Binder design against a Tsi6 domain-containing protein

An arginine, long and positively charged, stands on a helix of the target, a Tsi6 domain-containing protein from Gammaproteobacteria. The starting binder was an 80-residue minibinder whose position on this target could not be predicted reliably. All structures and binding effects described here were computed, and none was measured.

Target sequence: MDYRMLAECSDTAIKKIFQQINDEGSSEVLESIKQQMIFIRDNALEGKNPALALEAGRQFTYGILASREFASPKELELKEYIDKVSRVLDDD

Starting binder sequence: SLAKIFVADAEDFPPTEEEQEVFLDALKKVRETGSADKEVVREIVEAAFKKYGMEDTEYNRKLIDLFVFLARVALEEEAQ

Here is the predicted structure of the unmutated complex.
Amino acid sequence: MDYRMLAECSDTAIKKIFQQINDEGSSEVLESIKQQMIFIRDNALEGKNPALALEAGRQFTYGILASREFASPKELELKEYIDKVSRVLDDD
Amino acid sequence: SLAKIFVADAEDFPPTEEEQEVFLDALKKVRETGSADKEVVREIVEAAFKKYGMEDTEYNRKLIDLFVFLARVALEEEAQ
């Protein structure tokens, strides 16, 4: 896993989420996705696989939340940044 | 404090009424088999999606993965 790329793309997604919140307001969905991106970035910065750092019985939900809730052009643009995080996270 | 890193117990991802019915039907069958094997559970969950006419979308594929995870966790907790 490319931990430097993972930290970079998750940090970028966090910045885009802040921009979305500033532009169109916050929501429970955006806050949840933001916190999951922060967890991913912080673990990646320590060279830790974020998926293995989750507590037992826990699973990331940011992808399914974005797929269900994001529909506007700005939201779909944000989803592209989030999807990049998934591609890096899932890459060996 | 840790931010809520959601694990699927529904607080940040409440399923729709139809999705709940699909999950409960699948979970019943998983319990009847008694197997926590990932492939066995996935086959049962996928059959439930087909039974309820759920489309093959990116969202529904992610939902299947989540339901497989939840059903396996539920079965393992009950086996204690």

Round 1. Taken together, the binder substitutions aspartate 12 to asparagine, phenylalanine 13 to isoleucine and phenylalanine 69 to tryptophan appeared to disfavor predicted binding. They removed a loop charge and resized two hydrophobic side chains. Neither design had a dependable placement, so contacts offered no explanation.

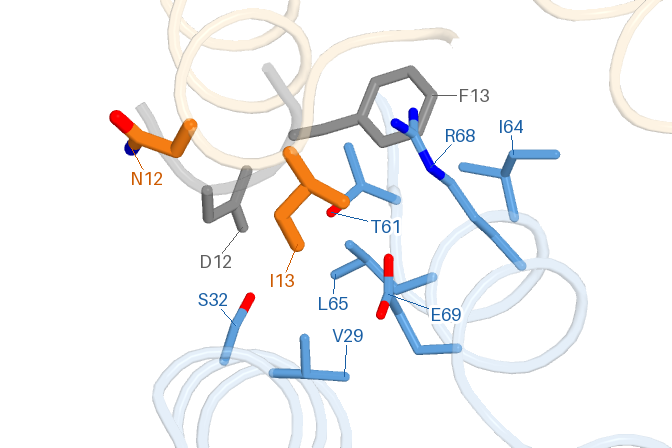
Aspartate 12 to asparagine and phenylalanine 13 to isoleucine near target Ser32, Thr61, Ile64 and Arg68, with old side chains gray, new ones orange and target residues blue. Only one of the repeated predictions is pictured each time, with dashes for its possible hydrogen bonds; a bond that most other predictions lack is treated as absent in the text.

Round 2. Changing alanine 3 to threonine, valine 7 to glutamate and aspartate 12 to tyrosine hurt predicted binding. The first helix became more polar and the loop gained a ring, but the binder's position remained uncertain.

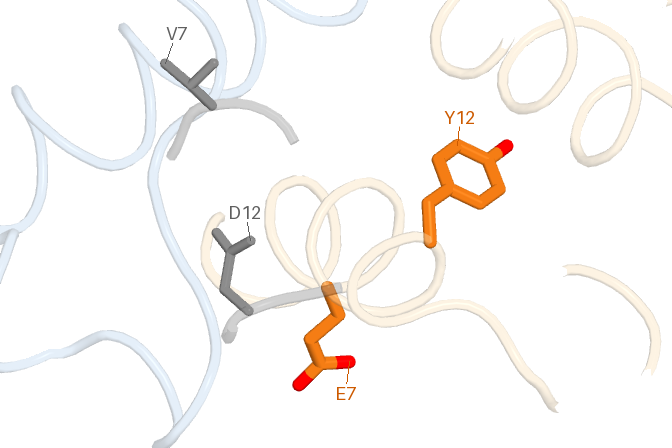
Aspartate 12 to tyrosine and valine 7 to glutamate, with the old binder laid onto the new pose and no target residue close enough to draw.

Round 3. The variant with alanine 3 to phenylalanine, isoleucine 5 to methionine, phenylalanine 6 to tyrosine and tyrosine 59 to asparagine was predicted to perform worse than the starting design. Reworking the first helix and removing a ring from the fourth again yielded no trustworthy contacts.

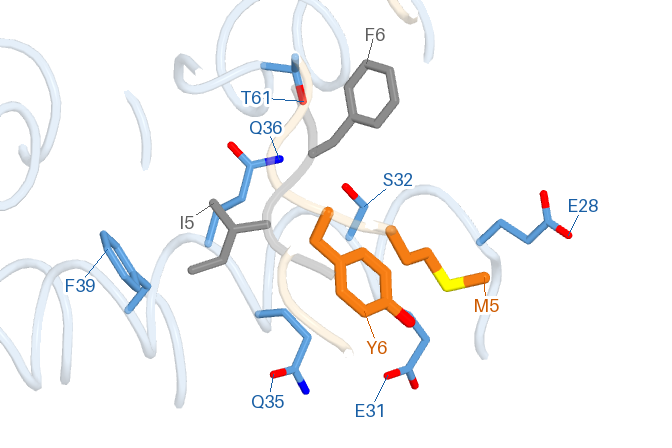
Phenylalanine 6 to tyrosine and isoleucine 5 to methionine near target Ser32, Gln35, Gln36 and Phe39.

Round 4. For valine 7 to glutamate, glutamate 21 to lysine, lysine 62 to glutamate and phenylalanine 69 to asparagine, predicted binding was down. Two charges were reversed and two hydrophobic residues turned polar. With the complex still unresolved, the cause was unclear.

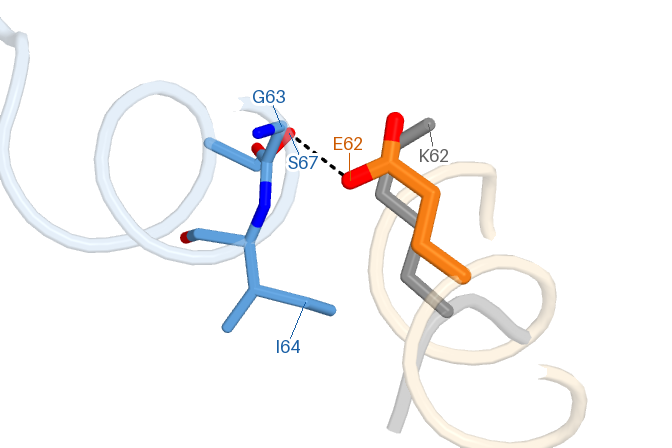
Lysine 62 to glutamate beside target Gly63, Ile64 and Ser67.

Round 5. Taken on its own, proline 14 to glutamate appeared to favor binding in the prediction. The binder now took a defined position, with a backbone hydrogen bond between Glu14 and target Arg68. Removing proline frees a backbone amide and loosens a loop, which may have mattered more than the added charge. This became the best design so far.

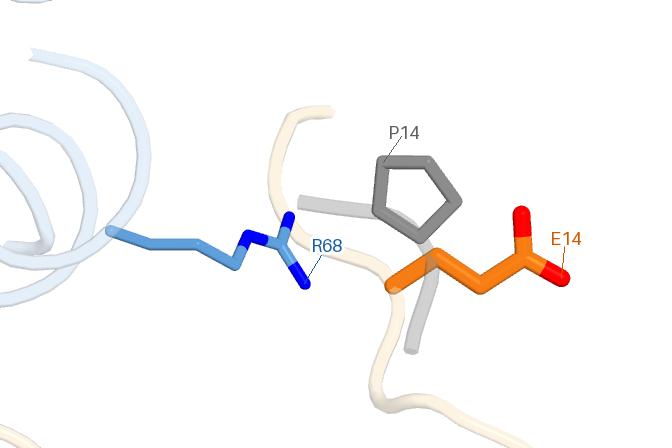
Proline 14 to glutamate beside target Arg68.

Round 6. Changing phenylalanine 6 to glutamate, phenylalanine 13 to leucine, glutamate 19 to tyrosine and phenylalanine 69 to alanine hurt predicted binding badly. Phe13 had rested against target Ile64, Leu65 and Arg68, and Phe69 against the target loop from Gly57 to Gln59. Phe6 had only grazed the target, and Glu19 had no lasting contact. Losing three rings plausibly cost the binder its defined position, though their effects could not be separated.

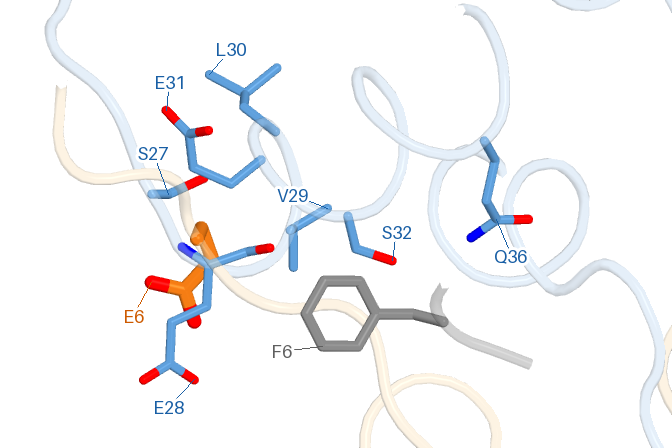
Phenylalanine 6 to glutamate near target Glu28, Ser32 and Gln36, with the variant laid onto the earlier pose.

Round 7. Against the target, the phenylalanine 69 to asparagine variant was predicted to perform far worse than the best design so far. The ring had covered target Gly57, Arg58 and Gln59, and the small amide left the placement uncertain. In this design, the binder apparently depended on that cover.

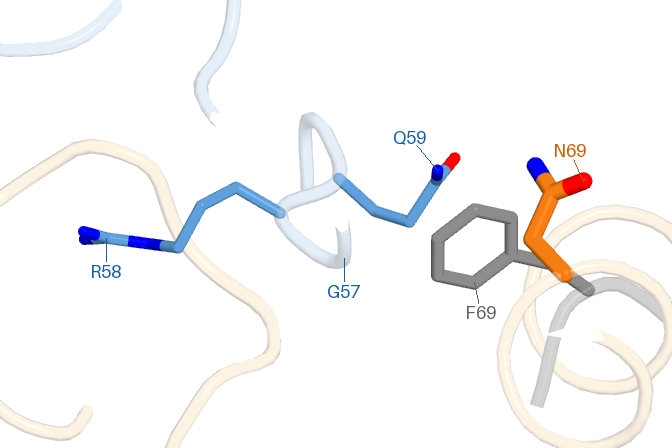
Phenylalanine 69 to asparagine beside target Gly57, Arg58 and Gln59.

Round 8. For alanine 3 to proline, glutamate 11 to arginine, glutamate 14 to valine and leucine 63 to glutamate, predicted binding was sharply down. Glu14 had bonded to target Arg68 and Leu63 had touched target Ile64, while the other two made no regular contact. No reliable complex remained. A charge facing isoleucine or a proline in the first helix could have contributed.

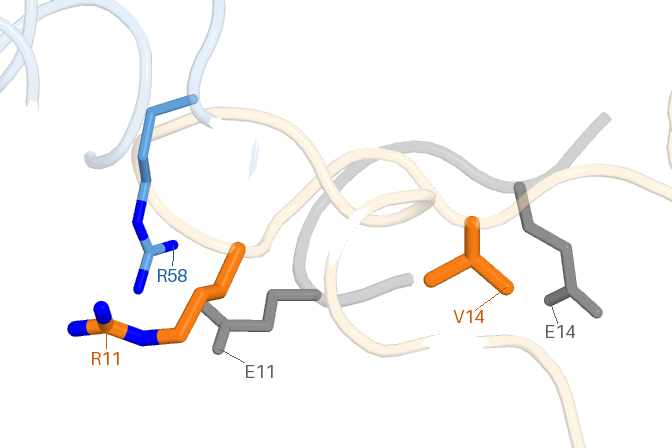
Glutamate 14 to valine and glutamate 11 to arginine, with target Arg58.

Round 9. By itself, tyrosine 59 to lysine appeared to disfavor predicted binding strongly. Tyr59, on the fourth helix, had lain against target Ile64, Ser67 and Arg68, and the variant had no settled position. Lysine probably suited this patch poorly because it lacks a flat face and brings positive charge toward an arginine.

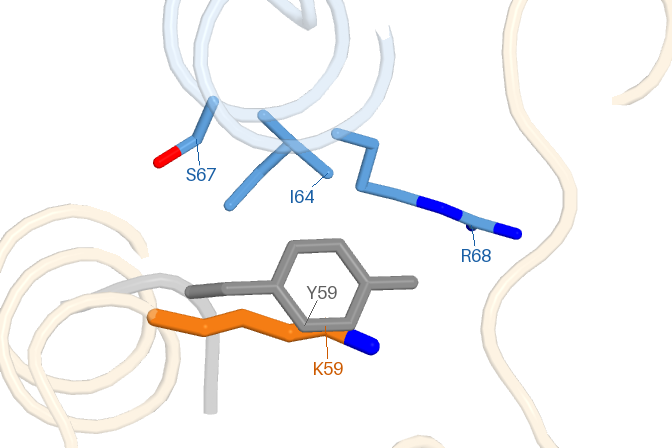
Tyrosine 59 to lysine beside target Ile64, Ser67 and Arg68.

Round 10. Changing leucine 2 to glutamate, aspartate 12 to glutamate, glutamate 14 to lysine and phenylalanine 69 to valine hurt predicted binding severely. Leu2 had been clear of the interface, but Asp12 had hydrogen-bonded to target Ser32 and Thr61, Glu14 had bonded to target Arg68, and Phe69 had covered the target loop. With all three contact sites altered, the placement became unreliable.

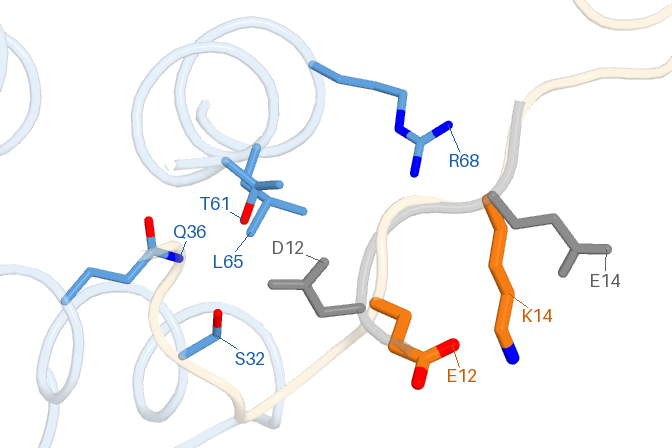
Aspartate 12 to glutamate and glutamate 14 to lysine near target Ser32, Thr61 and Arg68, with the variant laid onto the earlier pose.

Round 11. The aspartate 12 to lysine variant was predicted to perform worse than the best design so far. The hydrogen bonds to target Ser32 and Thr61 gave way to glancing contact with target Ser32 and Leu65. A short carboxylate seemed better suited to those two hydroxyl-bearing residues than a long, positive side chain.

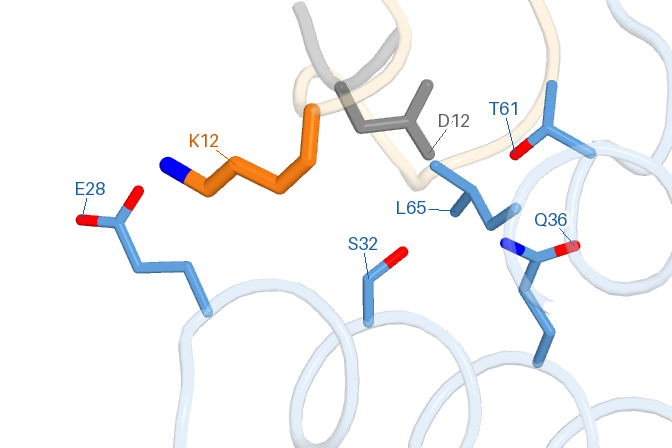
Aspartate 12 to lysine near target Ser32, Thr61 and Leu65.

Round 12. For lysine 4 to tyrosine, aspartate 9 to tyrosine, lysine 38 to glutamate and phenylalanine 69 to asparagine, predicted binding was sharply up. Where Asp9 had made no lasting contact, Tyr9 lay against target Gly57 and Arg58 and formed a backbone-to-backbone hydrogen bond with target Gln59. Asn69 replaced the ring's broad contact with a hydrogen bond and close fit to that glutamine. Positions 4 and 38 stayed off the interface.

The binder also shifted, bringing Leu66 onto target Gln59 and Val73 onto target Gly57, while Phe13 left target Leu65. Asn69 had been costly alone, so Tyr9 may have taken over covering the loop, although the round did not isolate this. All four substitutions were carried forward.

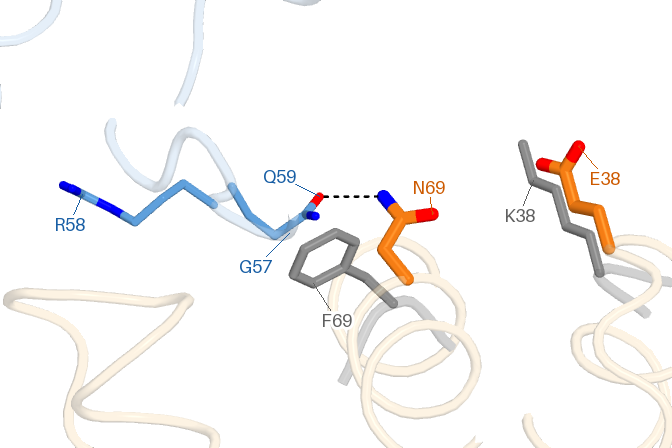
Phenylalanine 69 to asparagine and lysine 38 to glutamate, with target Gly57, Arg58 and Gln59.

Round 13. Taken on its own, glutamate 58 to leucine appeared to disfavor predicted binding heavily. Glu58, on the fourth helix, had formed a salt bridge with target Lys79, despite lying near the like charge of target Asp83. Leucine could not pair with lysine, and the binder's position became uncertain. The attraction had apparently outweighed the repulsion.

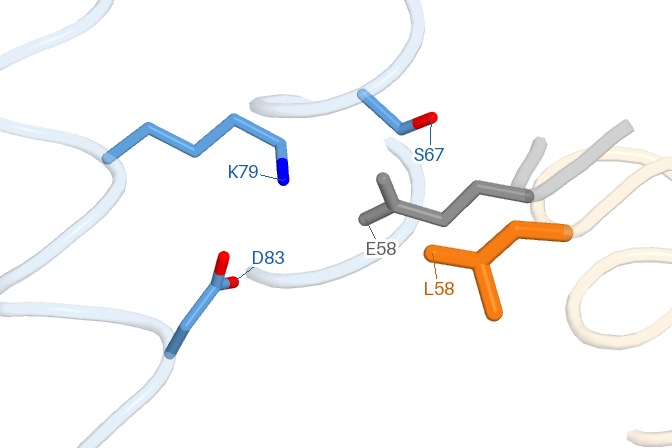
Glutamate 58 to leucine near target Ser67, Lys79 and Asp83.

Round 14. The tyrosine 9 to phenylalanine change hurt predicted binding greatly. Phe9 kept neither the contact with target Gly57 and Arg58 nor the backbone bond to target Gln59. Only a hydroxyl had been removed, and no hydrogen bond had been attributed to it, so the contacts did not explain why it mattered so much.

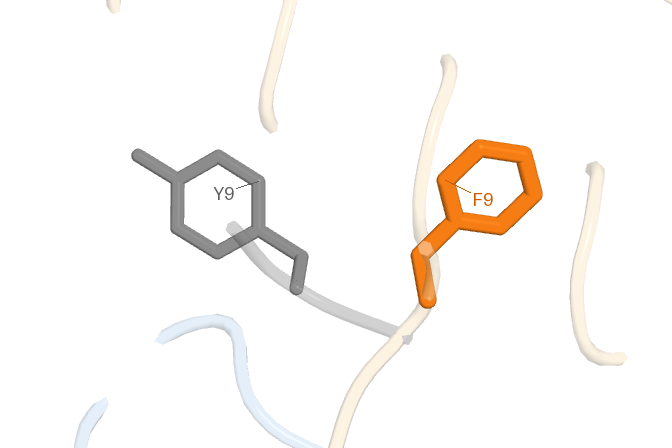
Tyrosine 9 to phenylalanine, with the old binder laid onto the new pose and no target residue close enough to draw.

Round 15. The variant with valine 7 to alanine, glutamate 11 to proline and lysine 62 to glutamate was predicted to perform worse than the best design so far. Glu11 had by now formed a salt bridge with target Arg58 and a backbone hydrogen bond to target Thr61, whereas proline merely leaned on the arginine. Glu62, like the lysine, lay against target Gly63 and Ile64, and it turned contact with target Ser67 into a hydrogen bond. Position 7 stayed clear. The lost Glu11 bonds were a plausible cause.

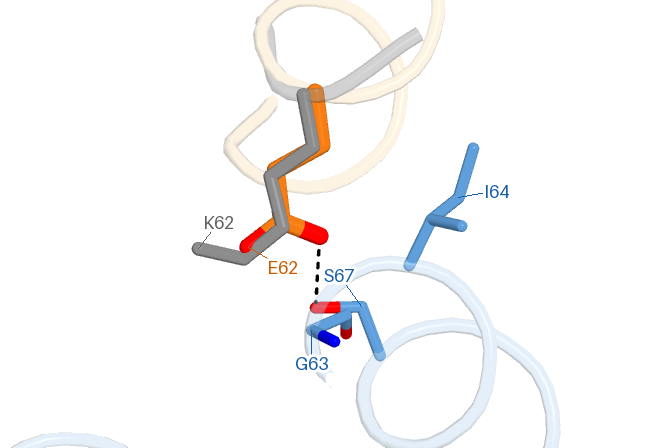
Lysine 62 to glutamate beside target Gly63, Ile64 and Ser67.

Round 16. For alanine 47 to glutamate, lysine 62 to glutamate and the binder's isoleucine 64 to leucine, predicted binding was steeply down. Glu62 again bonded to target Ser67 and touched target Ile64, but lost contact with target Gly63. The other two positions made no regular contact before or after. Every variant carrying Glu62 had fared worse, though it was never tested alone.

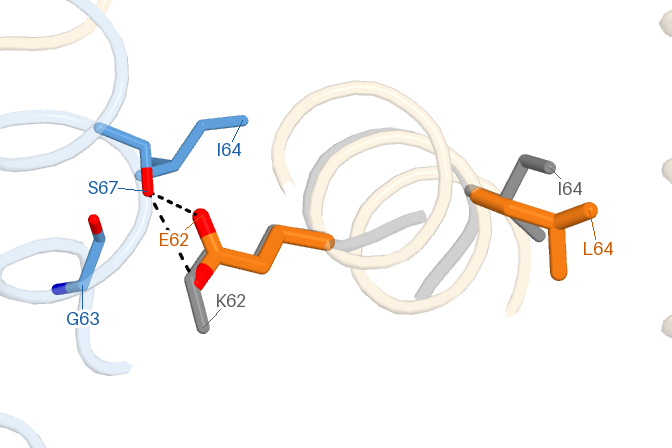
Lysine 62 to glutamate and isoleucine 64 to leucine, with target Gly63, Ile64 and Ser67.

Round 17. Taken together, valine 40 to threonine, glutamate 43 to lysine and alanine 74 to valine appeared to favor predicted binding. These positions, on the third and fourth helices, had no lasting target contact in either design, so contacts did not explain the gain. All three substitutions were kept.

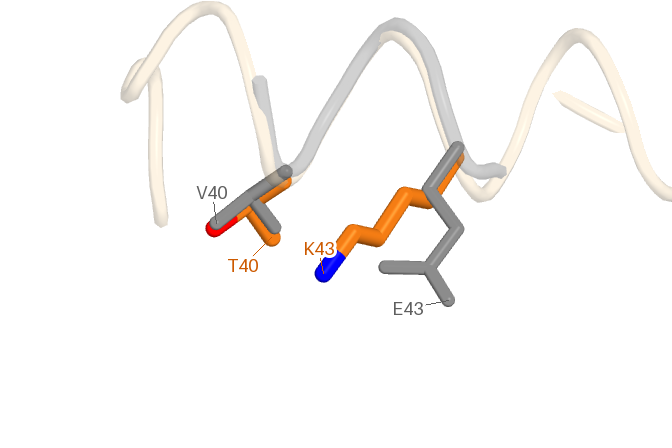
Valine 40 to threonine and glutamate 43 to lysine, with no target residue close enough to draw.

The best design overall combined the substitutions from rounds 5, 12 and 17. It was predicted to bind far better than the start, through a confidently modelled interface.

Final binder sequence: SLAYIFVAYAEDFEPTEEEQEVFLDALKKVRETGSADEETVRKIVEAAFKKYGMEDTEYNRKLIDLFVNLARVVLEEEAQ

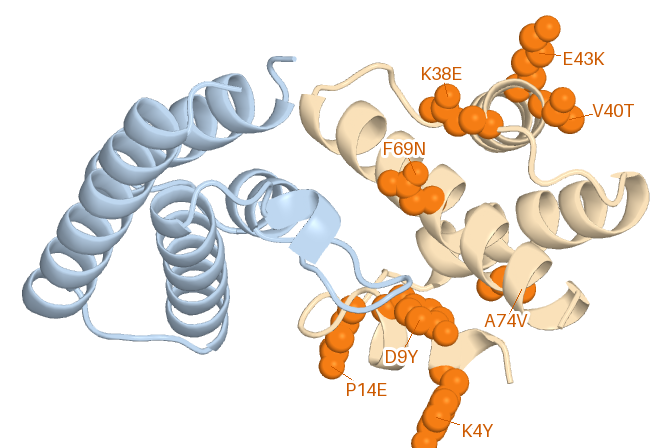
The final complex, with the target pale blue, the binder pale orange and side chains that differ from the start as orange spheres.

The predictions favored covering two neighboring parts of the target. On the target loop from Gly57 to Gln59, they favored tyrosine at binder position 9, supported by Leu66, Val73 and the amide of Asn69. Around target Ile64, Ser67 and Arg68, they favored the ring of Tyr59, accompanied by Phe13, the long side chain of Lys62 and a backbone bond from Glu14. Acidic binder residues supplied the other polar links: Glu11 to target Arg58, Asp12 to target Ser32 and Glu58 to target Lys79.

The clearest things to avoid in these predictions were lysine at binder positions 12 or 59, leucine at 58, proline at 14 and phenylalanine at 9. Evidence against proline at 11 and glutamate at 62 came only from combinations. Asparagine at 69 was favored only in a design that also placed a tyrosine over the target loop.